# Designing an antibody Fv against a DUF6894 family protein

The target is a DUF6894 family protein from Sphingomonas.

Target sequence: MCRYFFHLVNDSSSIPDKEGQELANREAACAVARRTAGELIAHEVGAGRDIVHLTIMIDDEAGARVANLKAVANVVVSENPLVP

Starting antibody, VH and VL: VH: DVQLQESGPSLVKPSQTLSLTCSVTGDSISSGGLSWIRKFPGNRLEYMGYVLSLGFAFYNPSLKSRISITRDTSKNQYYLDLNSVTTEDTATYYCANINLEYWGQGTLVTVSA VL: DIVLTQSPATLSVTPGNSVSLSCRASQSVRDVLHWYQQKSHESPRLLIKYASILESGIPSRFRGRGRGTRFRLSINSVETEDFGMYFCQQNRSRNTTFGGGTKLEIK

Predicted starting complex, target first:
Amino acid sequence: MCRYFFHLVNDSSSIPDKEGQELANREAACAVARRTAGELIAHEVGAGRDIVHLTIMIDDEAGARVANLKAVANVVVSENPLVP
Amino acid sequence: DVQLQESGPSLVKPSQTLSLTCSVTGDSISSGGLSWIRKFPGNRLEYMGYVLSLGFAFYNPSLKSRISITRDTSKNQYYLDLNSVTTEDTATYYCANINLEYWGQGTLVTVSA
Amino acid sequence: DIVLTQSPATLSVTPGNSVSLSCRASQSVRDVLHWYQQKSHESPRLLIKYASILESGIPSRFRGRGRGTRFRLSINSVETEDFGMYFCQQNRSRNTTFGGGTKLEIK
């Protein structure tokens, strides 16, 4: 069990994780980052934002960067309804 | 339906931490997560930030060194902490669902010596 | 940050007359602009979402229009219950912002 820190960076802000989370290993930390990115993208797109860029930087307790997750969503609405 | 209720102290001294709780009752919030907004004397509204159900938060950049928004999903409660307050933090504080469709009744917090 | 400028600051009207309130954005918010009403001692109430979609339960005398940087809220035949503050809000950016408000008061 190790403590990992998940720092969120996007186009407009950087949010450090001060508390961290106890997880079994680096792979578990990457899984948490994936679920978190999914929730954030769903909220941003649902609110009406068409372009979402985010990065989750994963540090261990010693401050070493052990992984980065980058995610991008791009929503396009087309005006081509039901063309046979 | 969904009811939101702010609670906490109505008077806080300068340099202390303002701490508020938002309790959610009734049906679940459909969007998942919660926002905090405040209204200053003079009717100026300021968005403070949100927290999502998995715990990720966004903070207004003007507050980001002083603010923390958290939640306890088992209690259906959301929390606002604002550190190092000054008299300029005197406002009515509201919680609302993340898309600002349903608002609590608001609680006036006065920062005064 | 996206600045929203509402005008006029105060609008005095006799019940039965129609009014139009303006909200101008410092950069395009497309249609991601919402309107709220706040009466004395009450919480804000969502009236119109996405510039023009009337929220459930809101009277049809309220109408929103606009896109980009210029938006209007119209109230046909103002009723006594309509007096209070009106705010626009953009949610095009994550750091959502509000306009300074328009006070609608009885003449």
């Amino acid at each position: 069990m190790c403590r990992y820190f998940f720092h969120l960076v996007n186009d407009s802000s950087s949010i450090p994780d001060k508390e961290g989370q106890e997880l079994a290993n680096r792979e578990a930390a990457c899984a948490v980052a994936r679920r978190t990115a999914g929730e954030l993208i769903a909220h941003e797109v649902g609110a009406g934002r068409d372009i979402v860029h985010l990065t989750i930087m994963i540090d261990d307790e010693a401050g070493a960067r052990v992984a980065n997750l980058k995610a991008v969503a791009n929503v396009v609405v087309s005006e081509n309804p039901l063309v046979p | 339906d969904v009811q939101l209720q702010e609670s906490g102290p109505s008077l806080v001294k300068p340099s202390q931490t303002l701490s508020l709780t938002c309790s959610v009752t009734g049906d679940s919030i459909s969007s998942g997560g919660l926002s905090w907004i405040r209204k200053f004397p003079g009717n100026r509204l300021e968005y403070m930030g949100y927290v999502l159900s998995l715990g990720f938060a966004f903070y207004n950049p003007s507050l980001k060194s002083r603010i923390s928004i958290t939640r306890d999903t088992s209690k259906n409660q959301y929390y606002l902490d604002l550190n190092s307050v000054t008299t300029e933090d005197t406002a009515t504080y509201y919680c609302a669902n993340i898309n600002l469709e349903y608002w609590g009744q608001g609680t006036l917090v006065t920062v005064s010596a | 940050d996206i600045v929203l400028t509402q005008s006029p600051a105060t609008l005095s009207v006799t019940p039965g007359n129609s009014v139009s309130l303006s909200c101008r954005a410092s950069q395009s918010v497309r249609d991601v602009l919402h309107w709220y009403q706040q009466k004395s001692h009450e919480s804000p109430r969502l009236l119109i979402k996405y510039a023009s979609i009337l929220e459930s339960g809101i009277p049809s005398r309220f109408r929103g229009r606009g896109r980009g940087t210029r938006f209007r809220l119209s109230i046909n035949s103002v009723e006594t219950e309509d007096f209070g503050m009106y705010f626009c809000q953009q949610n095009r950016s994550r750091n959502t912002t509000f306009g300074g408000g328009t006070k609608l008061e009885i003449k």

Every structure here is a computer prediction, and so is every change in binding, which comes from a model that scores those predicted interfaces; none of it is measured.

## VL p.Asn91Asp

We begin in the third CDR of the light chain, with residues numbered sequentially along each chain. This design is predicted to be deleterious, so the parent sequence stays as it is. In the parent sequence, VL Asn91 hydrogen-bonds to target Arg49 through both its backbone and its side chain. With Asp, the model no longer settles on a reliable interface, so we cannot say which bonds survive. Charge alone doesn't explain the result, since an acid might be expected to suit Arg49.

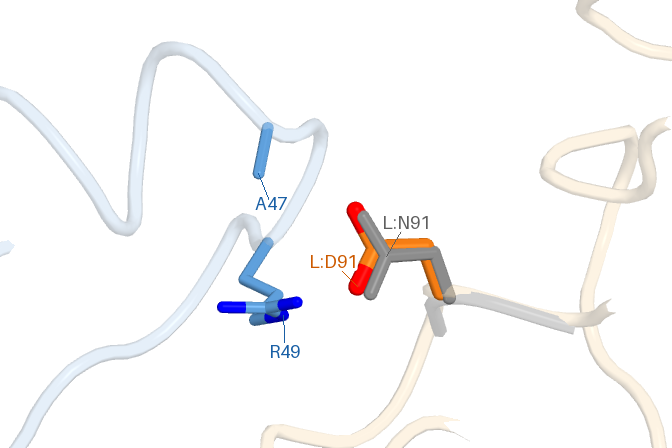
VL p.Asn91Asp laid onto the earlier design's pose, with the old side chain in gray, the new one in orange, and target Ala47 and Arg49 in blue. Only one of the repeated predictions is pictured each time, with dashes for its possible hydrogen bonds; only those that persist from model to model count as bonds in the text.

## VH p.Leu52Lys

Now to the second CDR of the heavy chain. The Lys design scores below the parent sequence, which is kept. VH Leu52 rests against target Glu39 and Leu40, giving the antibody a nonpolar contact on a target helix. Its replacement has no dependable modelled contacts. Lys could in principle pair with Glu39, but a likely cost is placing a charged side chain beside nonpolar Leu40.

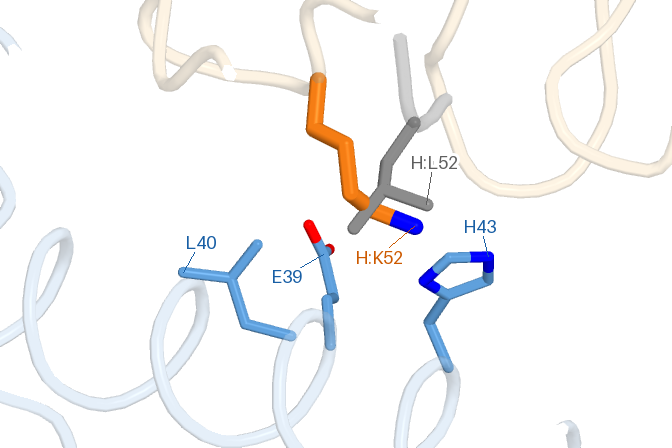
VH p.Leu52Lys, with target Glu39, Leu40 and His43 drawn.

## VH p.Leu54Gln

Two positions along the same loop, Gln replaces Leu, and the design is predicted to bind worse. The parent sequence carries on unchanged. There, the VH Leu54 side chain lies against target Arg35 and Glu39, while its backbone hydrogen-bonds to Glu39. The model gives no trustworthy placement for Gln54. Gln is similar in size to Leu but polar, so lost nonpolar character is a plausible reason.

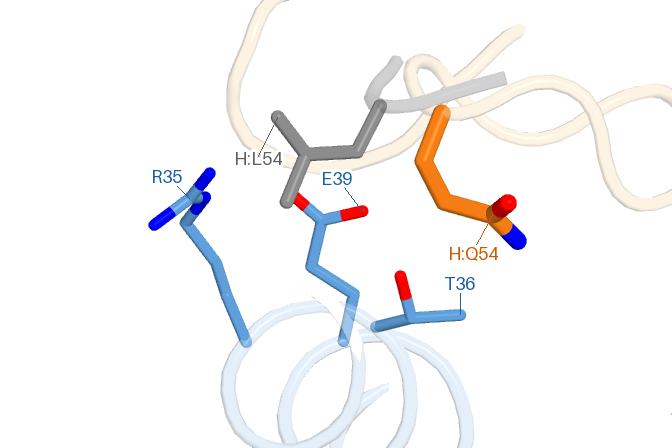
VH p.Leu54Gln, with target Arg35, Thr36 and Glu39 drawn.

## VH p.Tyr50Ile + VH p.Leu52Gly + VL p.Tyr50Thr

Here three changes arrive together, and the modelled interaction gets weaker. None is carried forward. In the parent sequence, VH Tyr50 sits against target His43 and hydrogen-bonds to Glu44, VH Leu52 covers Glu39 and Leu40, and the VL Tyr50 side chain hydrogen-bonds to the backbone of Ala47. The altered interface is too uncertain to read residue by residue. All three replacements are smaller, so lost contact surface may contribute, but the design cannot tell us which change matters most.

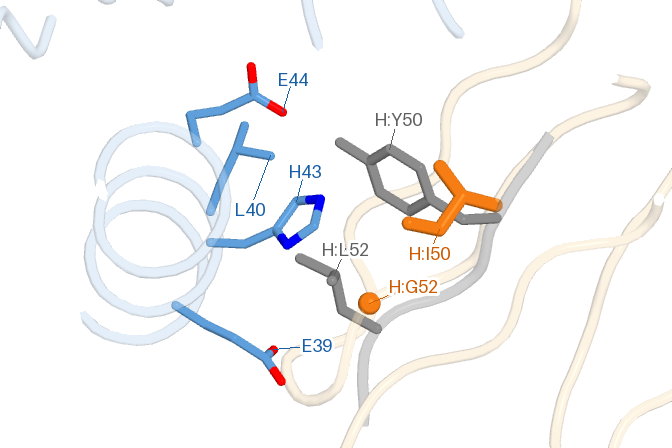
VH p.Tyr50Ile and VH p.Leu52Gly laid onto the earlier design's pose, with target Glu39, Leu40, His43 and Glu44 drawn.

## VH p.Leu52Asp + VL p.Val32Tyr + VL p.Ser93Leu

This combination is predicted to be deleterious, and we return to the parent sequence. VH Leu52 has the nonpolar contact we have already met, next to target Glu39 and Leu40. The light-chain residues do less: VL Val32 makes only slight contact with Ala47 and Gly48, and VL Ser93 just reaches Arg49. No firm contacts can be assigned to the replacements. An Asp at VH 52 would bring negative charge towards Glu39, which may hurt, though the two light-chain changes could share the blame.

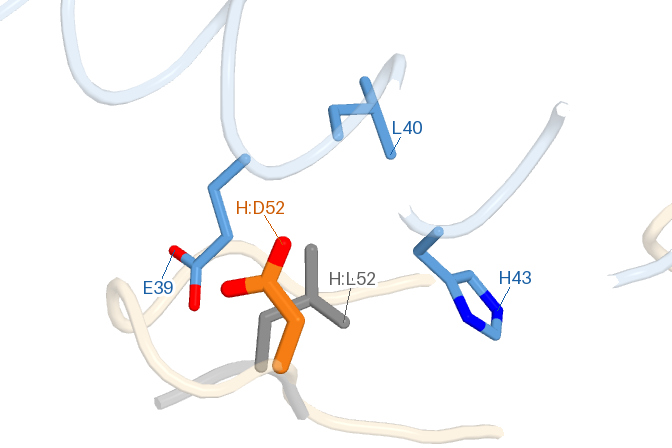
VH p.Leu52Asp laid onto the earlier design's pose, with target Glu39, Leu40 and His43 drawn.

## VH p.Tyr50His + VH p.Leu54Arg + VL p.Ser93Tyr

Again the design scores below the parent sequence, which remains our reference. VH Tyr50 contributes its contact with target His43 and its bond to Glu44. VH Leu54 covers Arg35 and Glu39 and bonds to Glu39 through its backbone, while VL Ser93 stays at the fringe near Arg49. What replaces these contacts is unclear from the model. An Arg at VH 54 could face repulsion from target Arg35, but the three effects are not separated.

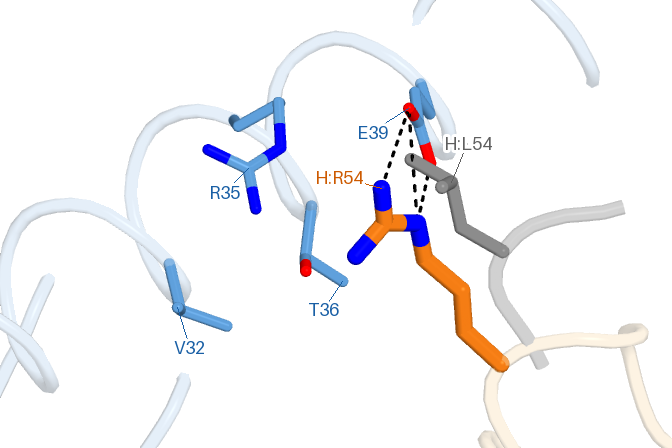
VH p.Leu54Arg, with target Val32, Arg35, Thr36 and Glu39 drawn.

## VH p.Phe56Asn + VH p.Ile98Gln + VL p.Arg94Tyr

This design is predicted to bind more weakly, so its three changes are dropped. In the parent sequence, VH Phe56 nestles against target Leu8, Thr36 and Ile56. VH Ile98, in the third heavy-chain CDR, touches His43, and VL Arg94 forms a salt bridge with Glu44. The new side chains have no confidently predicted partners. Two nonpolar residues become polar and a positive charge disappears, a mismatch with these neighbours that may explain the loss as a group.

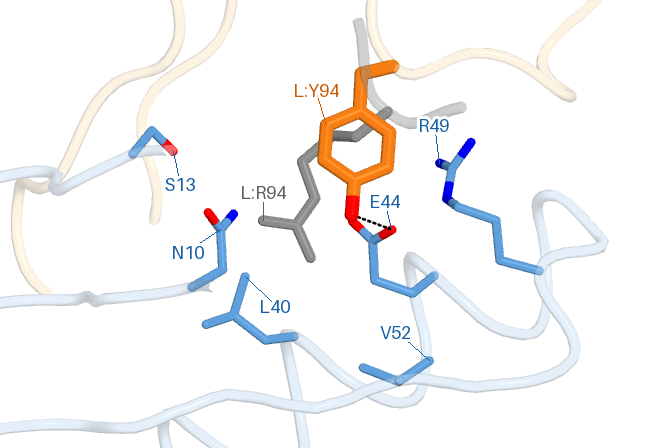
VL p.Arg94Tyr, with target Asn10, Ser13, Leu40, Glu44, Arg49 and Val52 drawn.

## VL p.Asn91Ala

Back at VL 91, Ala is predicted to be neutral. With no gain to carry forward, the parent sequence keeps Asn. That residue hydrogen-bonds to target Arg49 through its side chain and its backbone, and Ala cannot make the side-chain bond. The model offers no reliable view of the new contacts. Still, the neutral result suggests that the polar side chain is not essential here, whereas the acidic replacement was unfavorable.

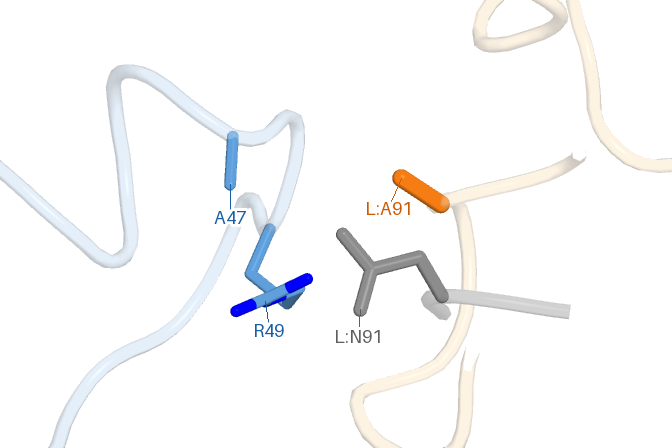
VL p.Asn91Ala, with target Ala47 and Arg49 drawn.

## VL p.Arg94Ala

Taken alone, this change is predicted to be deleterious, and Arg is retained. VL Arg94 lies along target Glu44 and forms a salt bridge with it. Ala has no charge with which to replace that bridge, and the variant's interface is not confidently resolved. Losing the attraction between opposite charges is the simplest explanation, and it also fits the weaker triple change containing Tyr94.

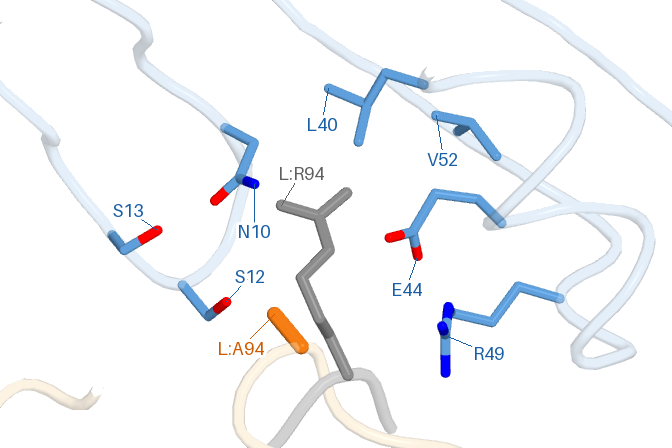
VL p.Arg94Ala, with target Asn10, Ser12, Ser13, Leu40, Glu44, Arg49 and Val52 drawn.

## VH p.Phe58Leu

The model calls this one neutral, and Phe stays in the parent sequence. VH Phe58 only grazes target Ile15, whereas Leu58 makes a fuller nonpolar contact with it. Elsewhere, VH Tyr50 loses its hydrogen bond to Glu44. The gain and the loss may roughly offset each other.

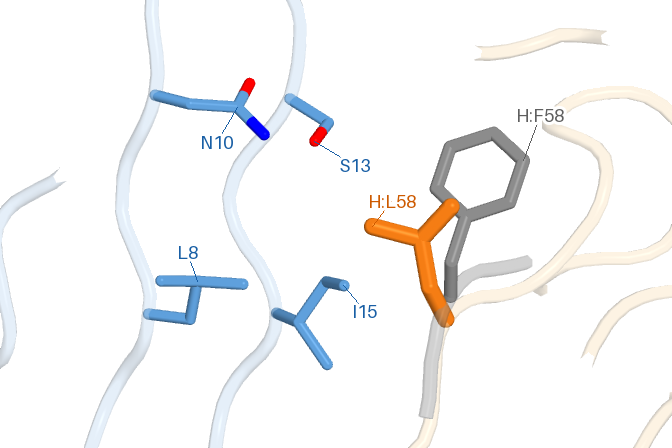
VH p.Phe58Leu, with target Leu8, Asn10, Ser13 and Ile15 drawn.

## VH p.Tyr50Ile

Here Ile is tested at VH 50 without companions, and the design is predicted to bind worse. Tyr therefore stays. It rests against target His43 and hydrogen-bonds to Glu44, while the pose for Ile50 is too uncertain to assign contacts. Ile remains nonpolar but lacks both the aromatic ring and the hydroxyl group, so losing one or both is a reasonable explanation.

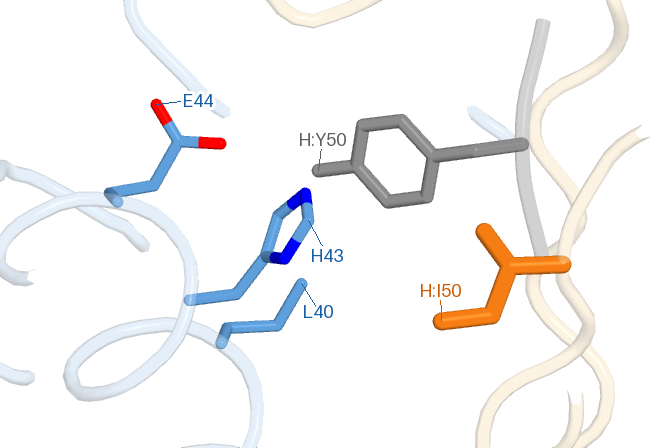
VH p.Tyr50Ile, with target Leu40, His43 and Glu44 drawn.

## VH p.Ala57Glu

This design falls below the parent sequence, which keeps its Ala. VH Ala57 is small and makes only light contact with target Ile15. Glu is larger and negatively charged, and the model finds no convincing arrangement for it. Charge beside a nonpolar neighbour is one likely problem; added bulk could be another.

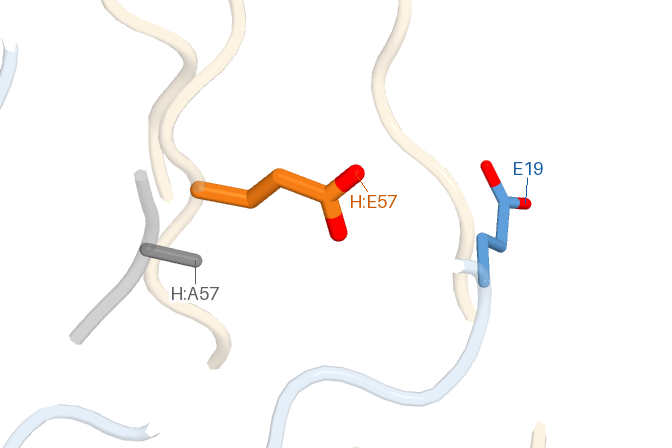
VH p.Ala57Glu, with target Glu19 drawn.

## VH p.Leu54Ala

At VH 54, Ala scores far above the parent sequence and is carried forward. Leu54 had covered target Arg35 and Glu39, with a backbone hydrogen bond to Glu39. In a shifted pose, Ala54 sits against Phe6 and Thr36, and its backbone bonds to Thr36 instead.

The neighbours move too. VH Leu52 now meets Thr36 but leaves Glu39, the VH Ser53 backbone bonds to Gln21, and VH Phe56 reaches Phe6. In exchange, VH Tyr50 loses its bond to Glu44 and VL Arg30 its salt bridge with Asp50. A small, nonpolar residue may let the loop settle into this different set of contacts.

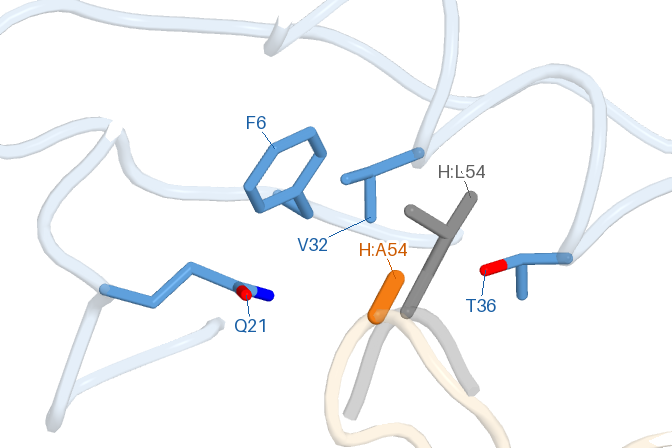
VH p.Leu54Ala, with the old binder laid onto the new pose and target Phe6, Gln21, Val32 and Thr36 drawn.

## VH p.Ile98Leu

Building on Ala54, this design is predicted to be beneficial, and Leu98 joins the parent sequence. Both Ile98 and Leu98 rest against target His43. The two side chains have the same atoms in a different branching pattern, and the listed contacts do not explain the gain. A better fit is possible, but unproven.

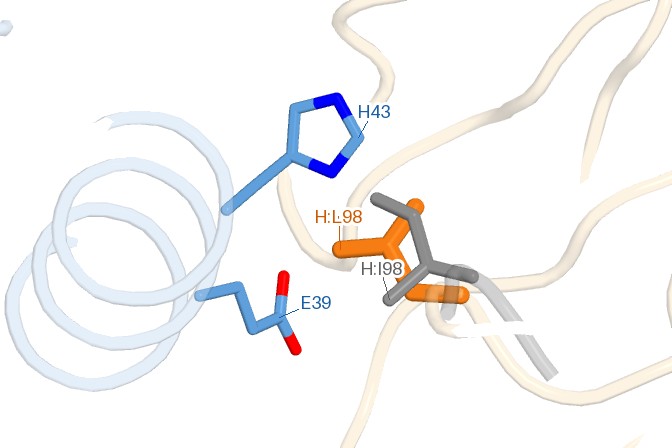
VH p.Ile98Leu, with target Glu39 and His43 drawn.

## VL p.Ser93Arg

With Ala54 and Leu98 in place, Arg at VL 93 makes the modelled interaction much weaker. The parent sequence keeps Ser93. Both Ser and Arg have only marginal contact with target Arg49, so the larger side chain gains little locally.

Other contacts change: VH Phe58 now rests against Ile15, but the VH Gly33 backbone loses its bond to Glu39, the VH Ser53 backbone its bond to Gln21, and the VL Arg92 side chain its bond to the Ala47 backbone. Positive charge near Arg49 may contribute to the penalty.

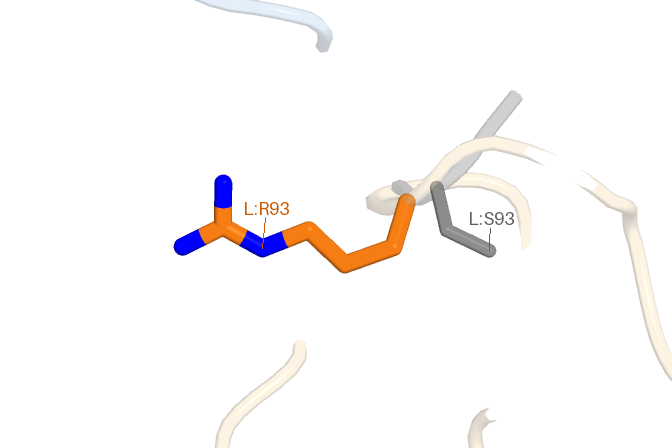
VL p.Ser93Arg, with the old binder laid onto the new pose and no target residue close enough to be drawn.

## VH p.Ser53Glu + VL p.Arg92Trp + VL p.Ser93Arg

This combination is predicted to bind much more tightly, and all three changes are carried forward. VH Ser53 had bonded to target Gln21 and Glu39 and touched Arg35. Glu53 keeps the backbone bond to Gln21, meets Val32 and forms a salt bridge with Arg35.

In the light chain, Arg92 had hydrogen bonds to Ala47, Gly48 and Arg49; Trp92 instead lies against Gly48. Arg93 now bonds to Ala47 through its backbone and to the Gly48 backbone through its side chain, while also contacting Arg49.

Beyond the changed residues, VH Gly55 and Ala57 gain backbone bonds to Asp17 and Ile15, and VH Phe58 touches Ser13. VL Arg94 loses its contact with Arg49. Opposite charges at Glu53 and Arg35 offer a plausible benefit, but the three contributions cannot be separated.

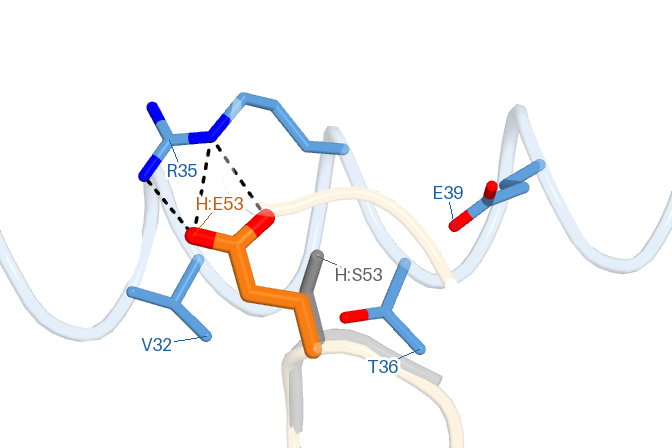
VH p.Ser53Glu, with target Val32, Arg35, Thr36 and Glu39 drawn.

## The overall best design

This last design is the overall best, predicted to bind far more tightly than the starting antibody. It carries VH p.Ser53Glu + VH p.Leu54Ala + VH p.Ile98Leu + VL p.Arg92Trp + VL p.Ser93Arg.

Best design, VH and VL: VH: DVQLQESGPSLVKPSQTLSLTCSVTGDSISSGGLSWIRKFPGNRLEYMGYVLEAGFAFYNPSLKSRISITRDTSKNQYYLDLNSVTTEDTATYYCANLNLEYWGQGTLVTVSA VL: DIVLTQSPATLSVTPGNSVSLSCRASQSVRDVLHWYQQKSHESPRLLIKYASILESGIPSRFRGRGRGTRFRLSINSVETEDFGMYFCQQNWRRNTTFGGGTKLEIK

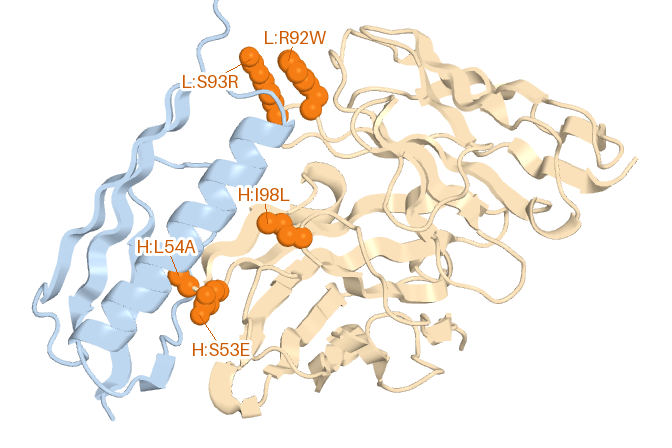
The whole final complex, with the target in pale blue, the binder in pale orange, and the side chains that differ from the start as orange spheres.

## What this target wants from a binder

The predictions favor a second heavy-chain CDR with a nonpolar core. At VH 52, keep Leu against target Thr36 and Leu40: Lys is unfavorable alone, and Gly and Asp appear only in weaker combinations. At VH 54, choose small, nonpolar Ala; Gln is unfavorable, as is the combination containing Arg. Phe56 fits a largely nonpolar patch, though its Asn replacement was never isolated. VH 58 tolerates Phe or Leu in the starting background.

At VH 50, favor Tyr over Ile. Its contact with His43 persists in the best design even without the bond to Glu44. At VH 57, avoid Glu, and at VH 98, prefer Leu to Ile.

Charge needs matching partners. VL Arg94 suits target Glu44 and, in the best design, Asp11 as well. VH Glu53 can pair with Arg35, but its benefit is known only alongside Trp92 and Arg93. That caution matters most at VL 93, where Arg is strongly unfavorable alone yet belongs to the best combination. At VL 91, Asn or Ala is acceptable in the starting background, while Asp is best avoided.